# Substitutions in a nanobody against holo-[acyl-carrier-protein] synthase

The target is holo-[acyl-carrier-protein] synthase from Microbacteriaceae.

Target sequence: MIVGIGVDLVDIPRFERSLERTPRLLERLFTSGERVLAPRSLAARYAAKEALIKALGGSDGVHWTEIEITPEPSGRPWFTLTGSTAEVVAARGITSLHLSMSHDAGLATAYVVAESESEPQTTDAAAAGPAGEQVAA

Starting nanobody, numbered sequentially along the chain: QWQLVESGGGLVQAGGSLRLSCTASGFTVSEAITGWYRQTAGNEREWVAFINTGGGTKYADSVKGRFTISRDNAKNTVYLQMNSLKPEDTAVYYCAAFNFTSRKSSWGQGTPVTVSS

Structure prediction before any mutation:
Amino acid sequence: MIVGIGVDLVDIPRFERSLERTPRLLERLFTSGERVLAPRSLAARYAAKEALIKALGGSDGVHWTEIEITPEPSGRPWFTLTGSTAEVVAARGITSLHLSMSHDAGLATAYVVAESESEPQTTDAAAAGPAGEQVAA
Amino acid sequence: QWQLVESGGGLVQAGGSLRLSCTASGFTVSEAITGWYRQTAGNEREWVAFINTGGGTKYADSVKGRFTISRDNAKNTVYLQMNSLKPEDTAVYYCAAFNFTSRKSSWGQGTPVTVSS
Repeated sequence: MIVGIGVDLVDIPRFERSLERTPRLLERLFTSGERVLAPRSLAARYAAKEALIKALGGSDGVHWTEIEITPEPSGRPWFTLTGSTAEVVAARGITSLHLSMSHDAGLATAYVVAESESEPQTTDAAAAGPAGEQVAA
Repeated sequence: QWQLVESGGGLVQAGGSLRLSCTASGFTVSEAITGWYRQTAGNEREWVAFINTGGGTKYADSVKGRFTISRDNAKNTVYLQMNSLKPEDTAVYYCAAFNFTSRKSSWGQGTPVTVSS
């Protein structure tokens, strides 16, 4: 079941100027493994982290350096989450995060889909009873 | 593959206590964020409590001071001790485990809890 969707679009030259103006931004937004990437790749990862936050519906408990975008051997990007950010994602019952990134025409974009394990299908709950009558163990 | 089995649900009077158990197979509970969720009829599933890989715990505001999550690594089991139960705690309780580095997760089938007034 899809529980959140996020998309973000980043102007690469503007993003690059932001990093030049504020050098500590690199450390605040990116993991040590990410900081060595070219500006275009960093812009795509910025878009990915923004899209993730949108898919979560807010940034409470989310720390940018706990989010790392790593390539699979195929080249497909995916999220590795740690710390309180992993806990926030788990608290929403999210079992899968899907990520796609692209850059073209001076723009970087990212698209995130958050899925949970299947919940009971939404049916008319008119016949739904109260919780079960089992004796306490 | 990761499997979780809940037990310990049932009927209890308001003010009473109940302990839920969640036994894992296919993985060691300490390698995952393991937690409890609950769902009432007509509502979305709500997070209740976590225990993280390092043993740190976190609780939803609605249960702080009344519920305690714990882990027994020897039994590969996570517990939810629920004290001072209220009718609004009536729900189906689900155990879940997550690892966002290995991208593995699992949900239990749920155990119903009814708190009568």

All structures and binding outcomes described here are computed predictions, not measurements.

## Phe50Tyr/Ser105Arg

Predicted affinity following Phe50Tyr/Ser105Arg is far lower than that of the starting design. Originally, the binder's Phe50, in CDR2, rests against Glu87, Ala90 and Ala91 of a target helix, while Ser105, in CDR3, grazes target Thr95. The candidate has no reliable binding geometry. An added hydroxyl against the helix or a bulky cation beside Thr95 may fit poorly, but the two effects cannot be separated.

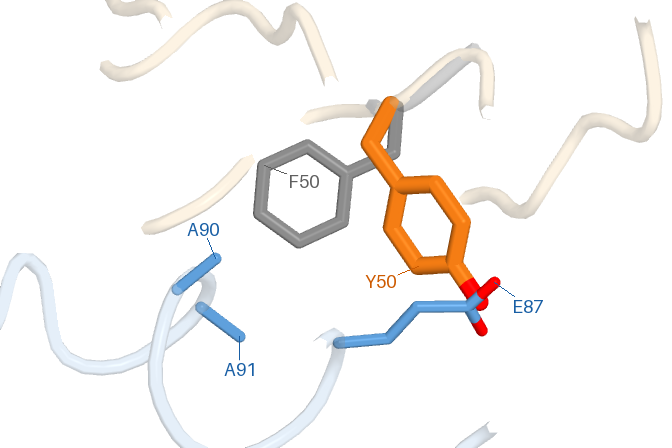
Phe50Tyr is overlaid on the earlier pose, with the old side chain gray, the new one orange and target Glu87, Ala90 and Ala91 blue. In every panel, a dashed line is a polar contact in that particular model; the description keeps to bonds found in a majority of the models.

## Ile33Arg

Following Ile33Arg, the target is expected to be bound far more weakly than by the starting design. In CDR1, Ile33 lies against target Ala86 and Glu87, and with arginine there the binder cannot be placed confidently. Although arginine could in principle pair with Glu87, this spot appears to suit a compact hydrophobic side chain better than a long, charged one.

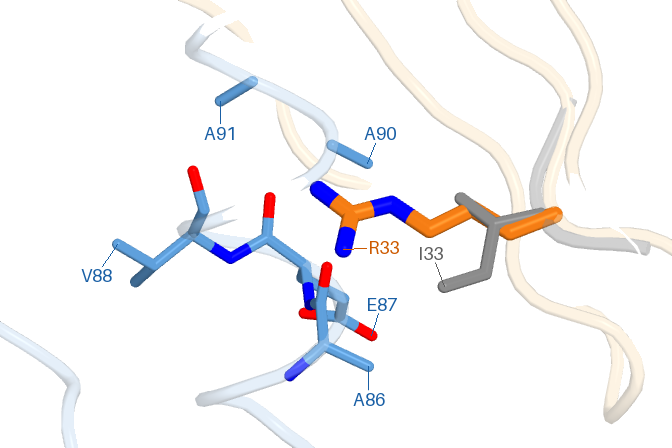
Ile33Arg is overlaid on the earlier pose beside target Ala86, Glu87, Val88, Ala90 and Ala91.

## Thr28Ile

Thr28Ile renders the modelled binder less sticky toward the target, so the starting design stays. Neither side chain at this CDR1 position touches the target consistently. The pose shifts, however, and the binder's Phe98 loses contact with target Gly93, which suggests an indirect effect on how CDR3 sits.

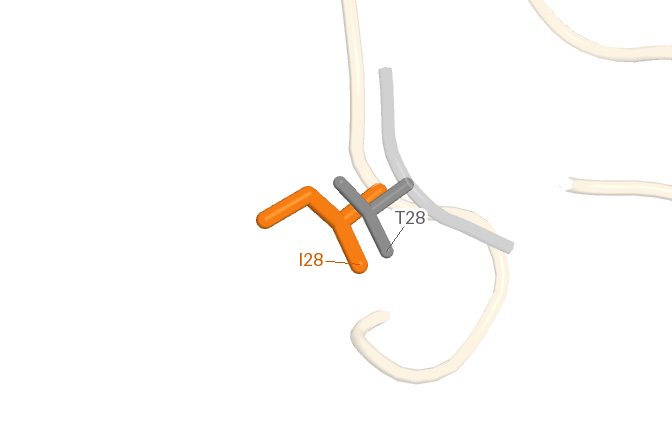
Thr28Ile is shown with no target residue close enough to draw.

## Gly54Glu

Next to the starting design, the Gly54Glu candidate is predicted to bind better, and the substitution is carried forward. This CDR2 position has no lasting target contact before or after, although the pose shifts. Glutamate adds a charge and restricts the backbone more than glycine does, but the contacts do not explain the gain.

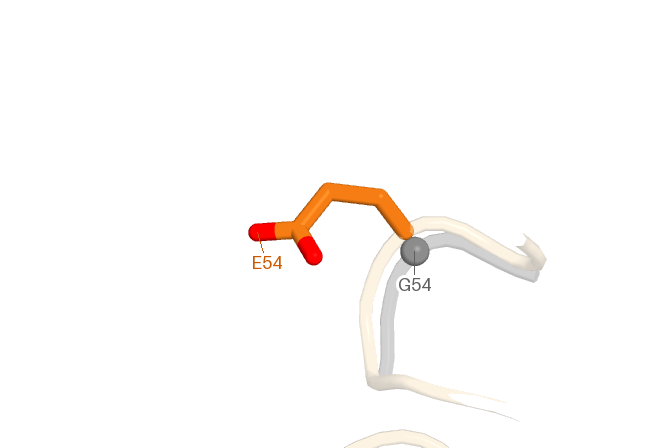
Gly54Glu is shown with no target residue in drawing range.

## Phe98Leu/Phe100Leu

Computed affinity following Phe98Leu/Phe100Leu falls far below that of the best design so far. Both residues lie in CDR3. Phe98 meets target Ala90 and Gly93, while Phe100 nestles against target Leu81, Ala86, Val89 and Ala90 and forms a backbone-to-backbone hydrogen bond with Leu81. The leucines yield no dependable pose. Hydrophobicity alone thus seems insufficient, and at least one position probably needs the reach or flat face of an aromatic ring.

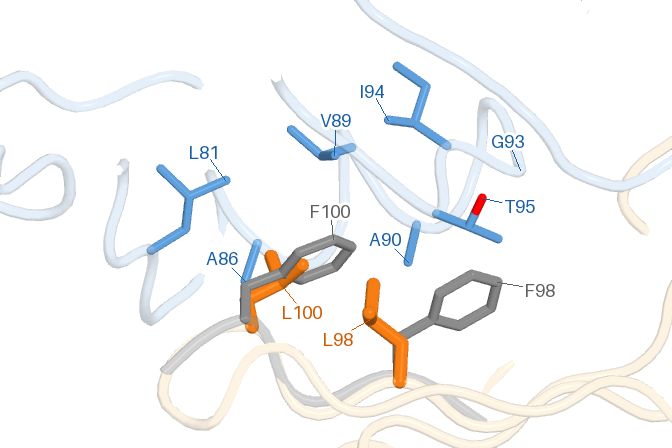
Phe98Leu/Phe100Leu is overlaid on the earlier pose among target residues including Leu81, Val89, Ala90 and Gly93.

## Phe98Gln

Following Phe98Gln, the target is predicted to be bound far less well than by the best design so far. A flexible polar amide replaces the CDR3 ring that covers target Ala90 and Gly93, and no convincing complex emerges. Those small residues offer no side-chain hydrogen bonds to repay the burial of an amide, which may explain the loss. This single substitution shows that position 98 matters in its own right.

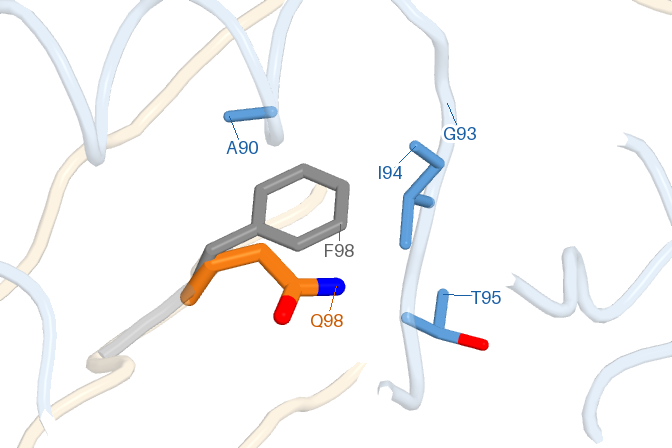
Phe98Gln is shown with target Ala90, Gly93, Ile94 and Thr95.

## Ala32Asn/Phe100Tyr

Ala32Asn/Phe100Tyr makes the binder stickier in the prediction than the best design so far, and both substitutions are kept. In CDR3, Tyr100 preserves the packing against target Leu81, Ala86, Val89 and Ala90, along with the backbone bond to Leu81. It also gains hydrogen bonds to the target backbone at Ala90 and Ile94. Binder position 32, in CDR1, has no steady contact in either form. The tyrosine hydroxyl, finding polar partners at the edge of a hydrophobic patch, is the likelier cause, although it is not tested alone.

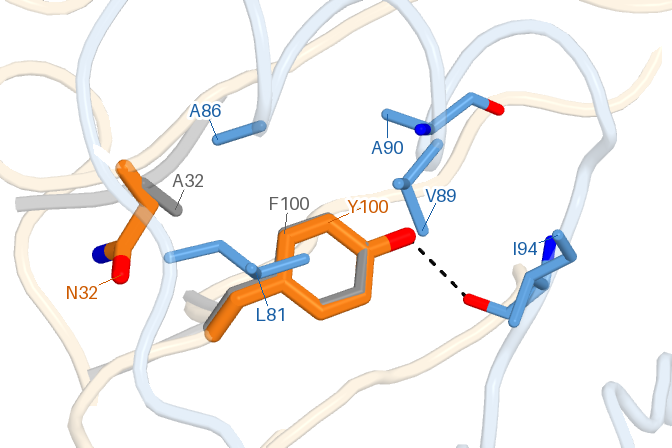
Ala32Asn/Phe100Tyr is shown with target Leu81, Ala86, Val89, Ala90 and Ile94.

## Thr34Val/Ser105Ala

Compared with the best design so far, the Thr34Val/Ser105Ala candidate is expected to bind better, and both substitutions are carried forward. The pose shifts, and Ala105 in CDR3 settles against target Thr95, which serine only brushes. Position 34 in CDR1 makes no stable target contact as threonine or valine. Each substitution removes a hydroxyl, so the gain could reflect closer packing at Thr95, altered packing within the nanobody, or both.

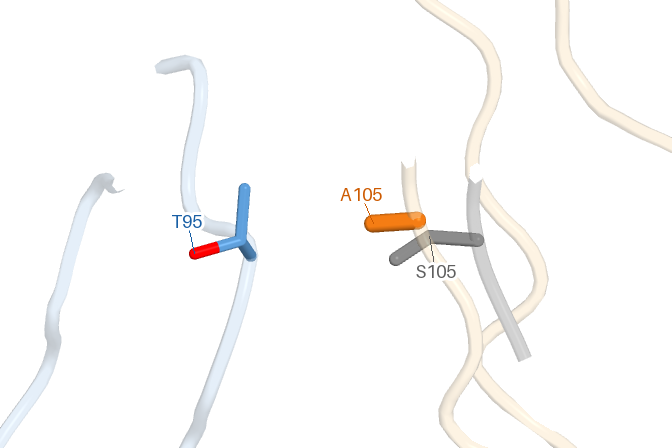
Ser105Ala is shown beside target Thr95.

## Asn52Ile/Lys104Asn

Modelled affinity following Asn52Ile/Lys104Asn turns out far lower than for the best design so far. In CDR2, Asn52 hydrogen-bonds to target Glu87, whereas Lys104 in CDR3 has no regular partner on the target. The candidate cannot be positioned reliably. Isoleucine's side chain cannot make that bond and would leave a hydrocarbon beside a carboxylate, a plausible cause, though Lys104Asn may contribute.

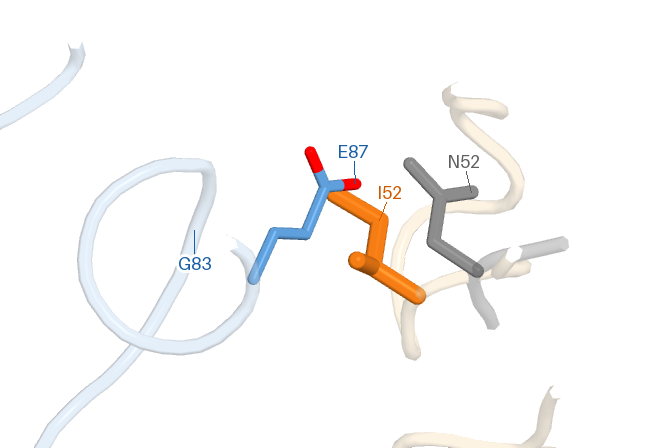
Asn52Ile is shown with target Gly83 and Glu87.

## Tyr100Trp/Ala105Ser

Following Tyr100Trp/Ala105Ser, the target is predicted to be held far more weakly than by the best design so far. The binder's Trp100 keeps the backbone bond to target Leu81, but loses the packing on Ala86 and Ala90 and the hydrogen bonds to Ala90 and Ile94. In a shifted pose, it lies against target Leu81, Val89 and the stretch from Ile94 to Leu97.

The binder's Ser105 only skims target Thr95, and its Phe98 loses a contact with target Ile94. The larger indole may push CDR3 out of place, although the serine's share is not isolated. Reaching new target residues does not by itself improve the fit.

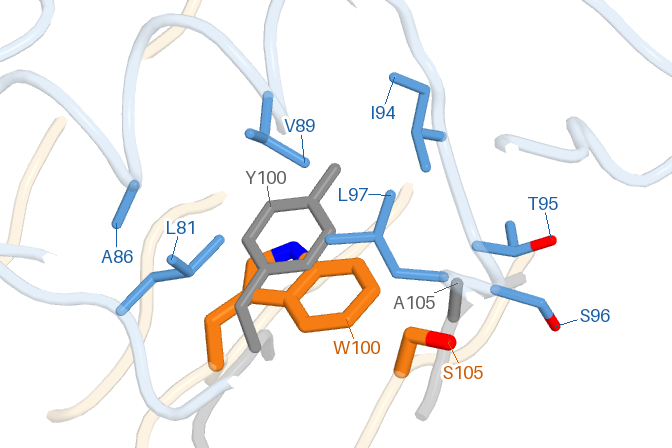
Tyr100Trp/Ala105Ser is shown with target Leu81, Ala86, Val89 and Ile94 through Leu97.

## Tyr100Gly

Tyr100Gly leaves the modelled binder far less sticky than the best design so far. Glycine removes both the ring that covers target Leu81, Ala86, Val89 and Ala90 and the hydroxyl that bonds to the target backbone, and no trustworthy pose remains. The main-chain bond to Leu81 is still chemically possible but apparently cannot compensate, and extra flexibility in CDR3 may add to the cost.

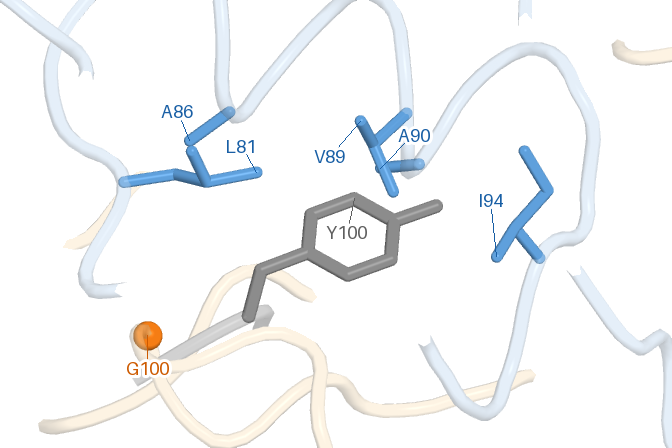
Tyr100Gly is shown with target Leu81, Ala86, Val89, Ala90 and Ile94.

## Lys58Asn

Next to the best design so far, the Lys58Asn candidate is computed to bind far worse. In CDR2, Lys58 forms a salt bridge with target Glu87, while the shorter, neutral asparagine makes no lasting contact. The pose shifts, and packing is also lost between binder Tyr37 and target Ala91 and between binder Phe98 and target Ile94. The salt bridge therefore appears to help orient the wider interface.

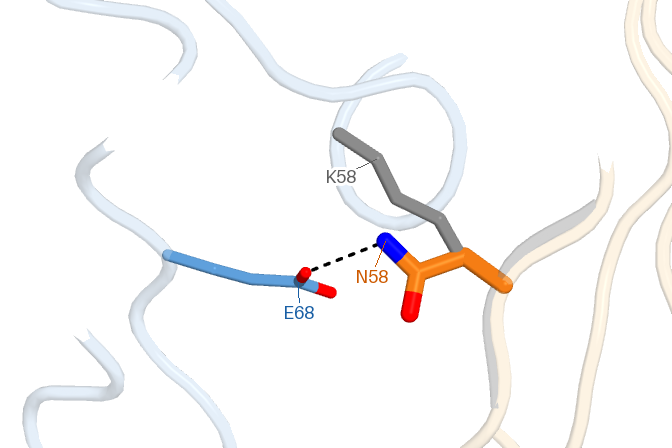
Lys58Asn is shown near target Glu68, with the old binder overlaid on the new pose.

## Thr28Ala/Ala105Ser

Predicted affinity following Thr28Ala/Ala105Ser is about unchanged, and the best design so far is retained. Position 28 in CDR1 still has no steady target contact. The pose shifts, and Ser105 in CDR3 now sits against target Thr95 as alanine does. Unless the substitutions offset each other, either small residue serves at 105. This points to tryptophan as the main liability in Tyr100Trp/Ala105Ser and cautions against crediting alanine alone for the Thr34Val/Ser105Ala gain.

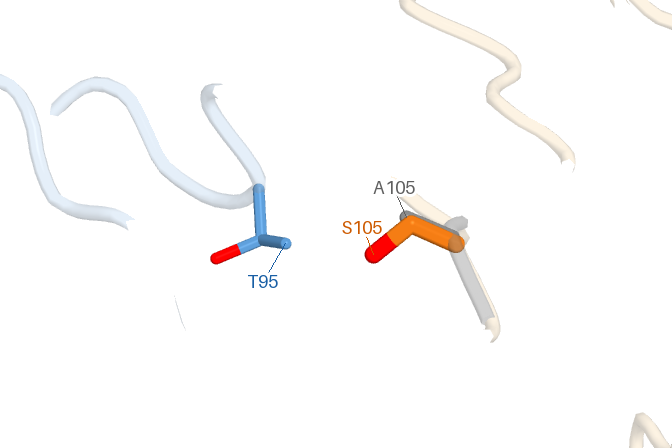
Ala105Ser is shown beside target Thr95, with the old binder overlaid on the new pose.

## Ser102Lys

Following Ser102Lys, the target is expected to be bound better than by the best design so far, and the lysine is kept. Neither residue at this CDR3 position engages the target consistently. A longer-range electrostatic effect or a change in loop conformation is possible, but the contacts offer no explanation.

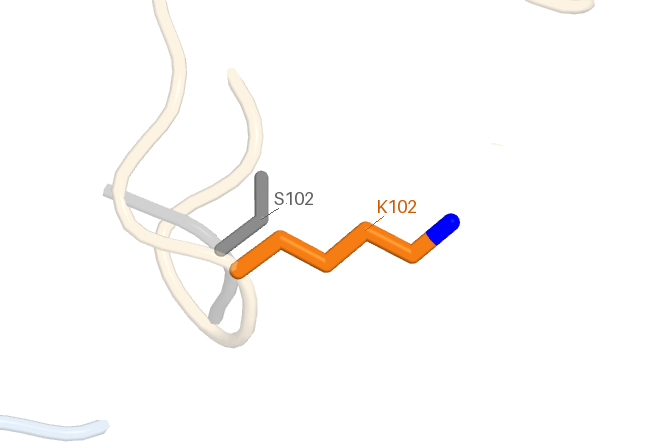
Ser102Lys is shown with no target residue near enough to include.

## Phe98Val/Tyr100Arg

Phe98Val/Tyr100Arg is predicted to render the binder far less sticky than the best design so far. Beforehand, the binder's Phe98 covers target Ala90, Gly93 and Ile94, and its Tyr100 packs and hydrogen-bonds across the neighboring patch. Afterward, the binding geometry is uncertain. Valine probably lacks the reach of phenylalanine, and arginine would bring a charge onto a largely nonpolar surface. Either could account for the loss.

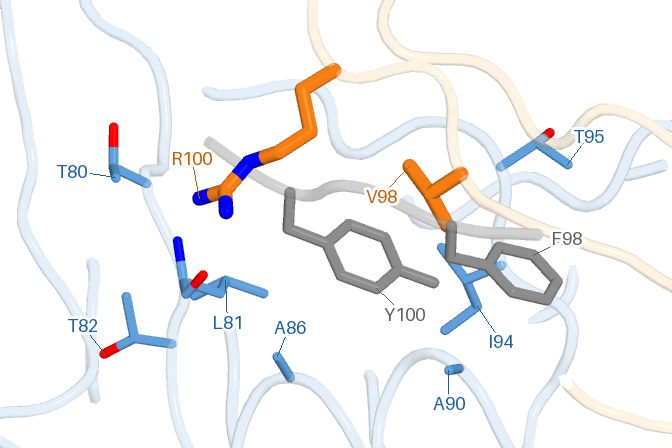
Phe98Val/Tyr100Arg is overlaid on the earlier pose among target residues including Leu81, Ala86, Ala90 and Ile94.

## Thr101Ala/Arg103Phe

Relative to the best design so far, the Thr101Ala/Arg103Phe candidate is modelled to bind far worse. These CDR3 residues face the target's strands: Thr101 touches target Thr80, and Arg103 forms a salt bridge with target Glu72 while leaning on Trp78. The candidate has no well-defined pose. Phenylalanine could in principle lie against tryptophan but cannot replace the charge pair, and alanine offers Thr80 less surface. Their separate costs are unresolved.

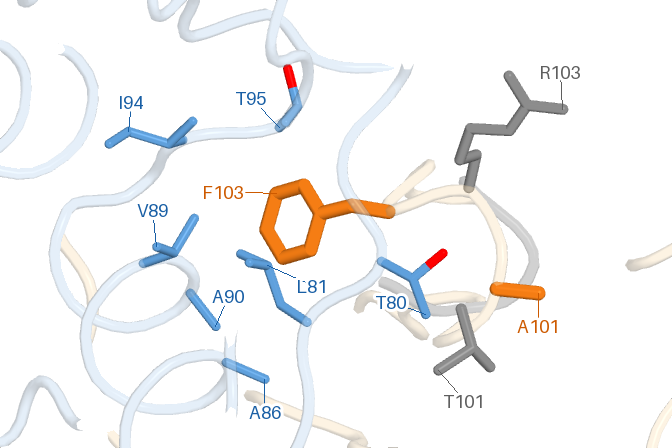
Thr101Ala/Arg103Phe is shown with target residues including Thr80, Leu81, Ala86 and Val89.

## The final design

The best design overall carries Ala32Asn/Thr34Val/Gly54Glu/Phe100Tyr/Ser102Lys/Ser105Ala. It is predicted to bind far better than the starting nanobody, with a confidently modelled interface.

Final sequence: QWQLVESGGGLVQAGGSLRLSCTASGFTVSENIVGWYRQTAGNEREWVAFINTEGGTKYADSVKGRFTISRDNAKNTVYLQMNSLKPEDTAVYYCAAFNYTKRKASWGQGTPVTVSS

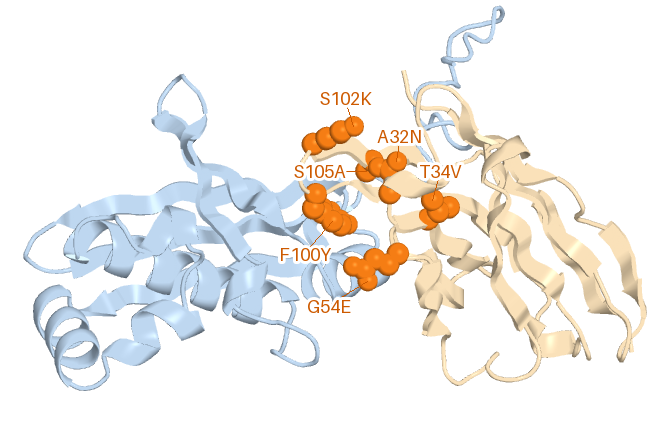
The final complex is shown with the target pale blue, the binder pale orange and the side chains that differ from the start as orange spheres.

## What the target wants from a binder

The predictions favor aromatic CDR3 residues on the target's nonpolar patch: phenylalanine at binder position 98, over target Ala90, Gly93 and Ile94, and tyrosine at 100, whose ring covers target Leu81 and the helix while its hydroxyl reaches backbone partners. They also favor hydrophobic Ile33 against that helix, with the hydrogen-bond donor Asn52 and the cation Lys58 facing target Glu87. Toward the strands, they favor keeping the binder's Thr101 and Arg103, the latter paired with target Glu72, and a small residue at 105.

The binder's Phe50 and its framework residues Tyr37, Arg45, Trp47 and Trp107 complete the modelled interface, though none is tested alone. Glu54 and Lys102 improve predicted binding without steady target contacts, so binder positions outside the interface also deserve attention.

The predictions argue against giving up the ring at 98 or 100, placing arginine at 33 or isoleucine at 28, and breaking the salt bridge at 58. Less directly, paired substitutions argue against tryptophan at 100, nonpolar residues at 52 or 103, and tyrosine at 50 combined with arginine at 105.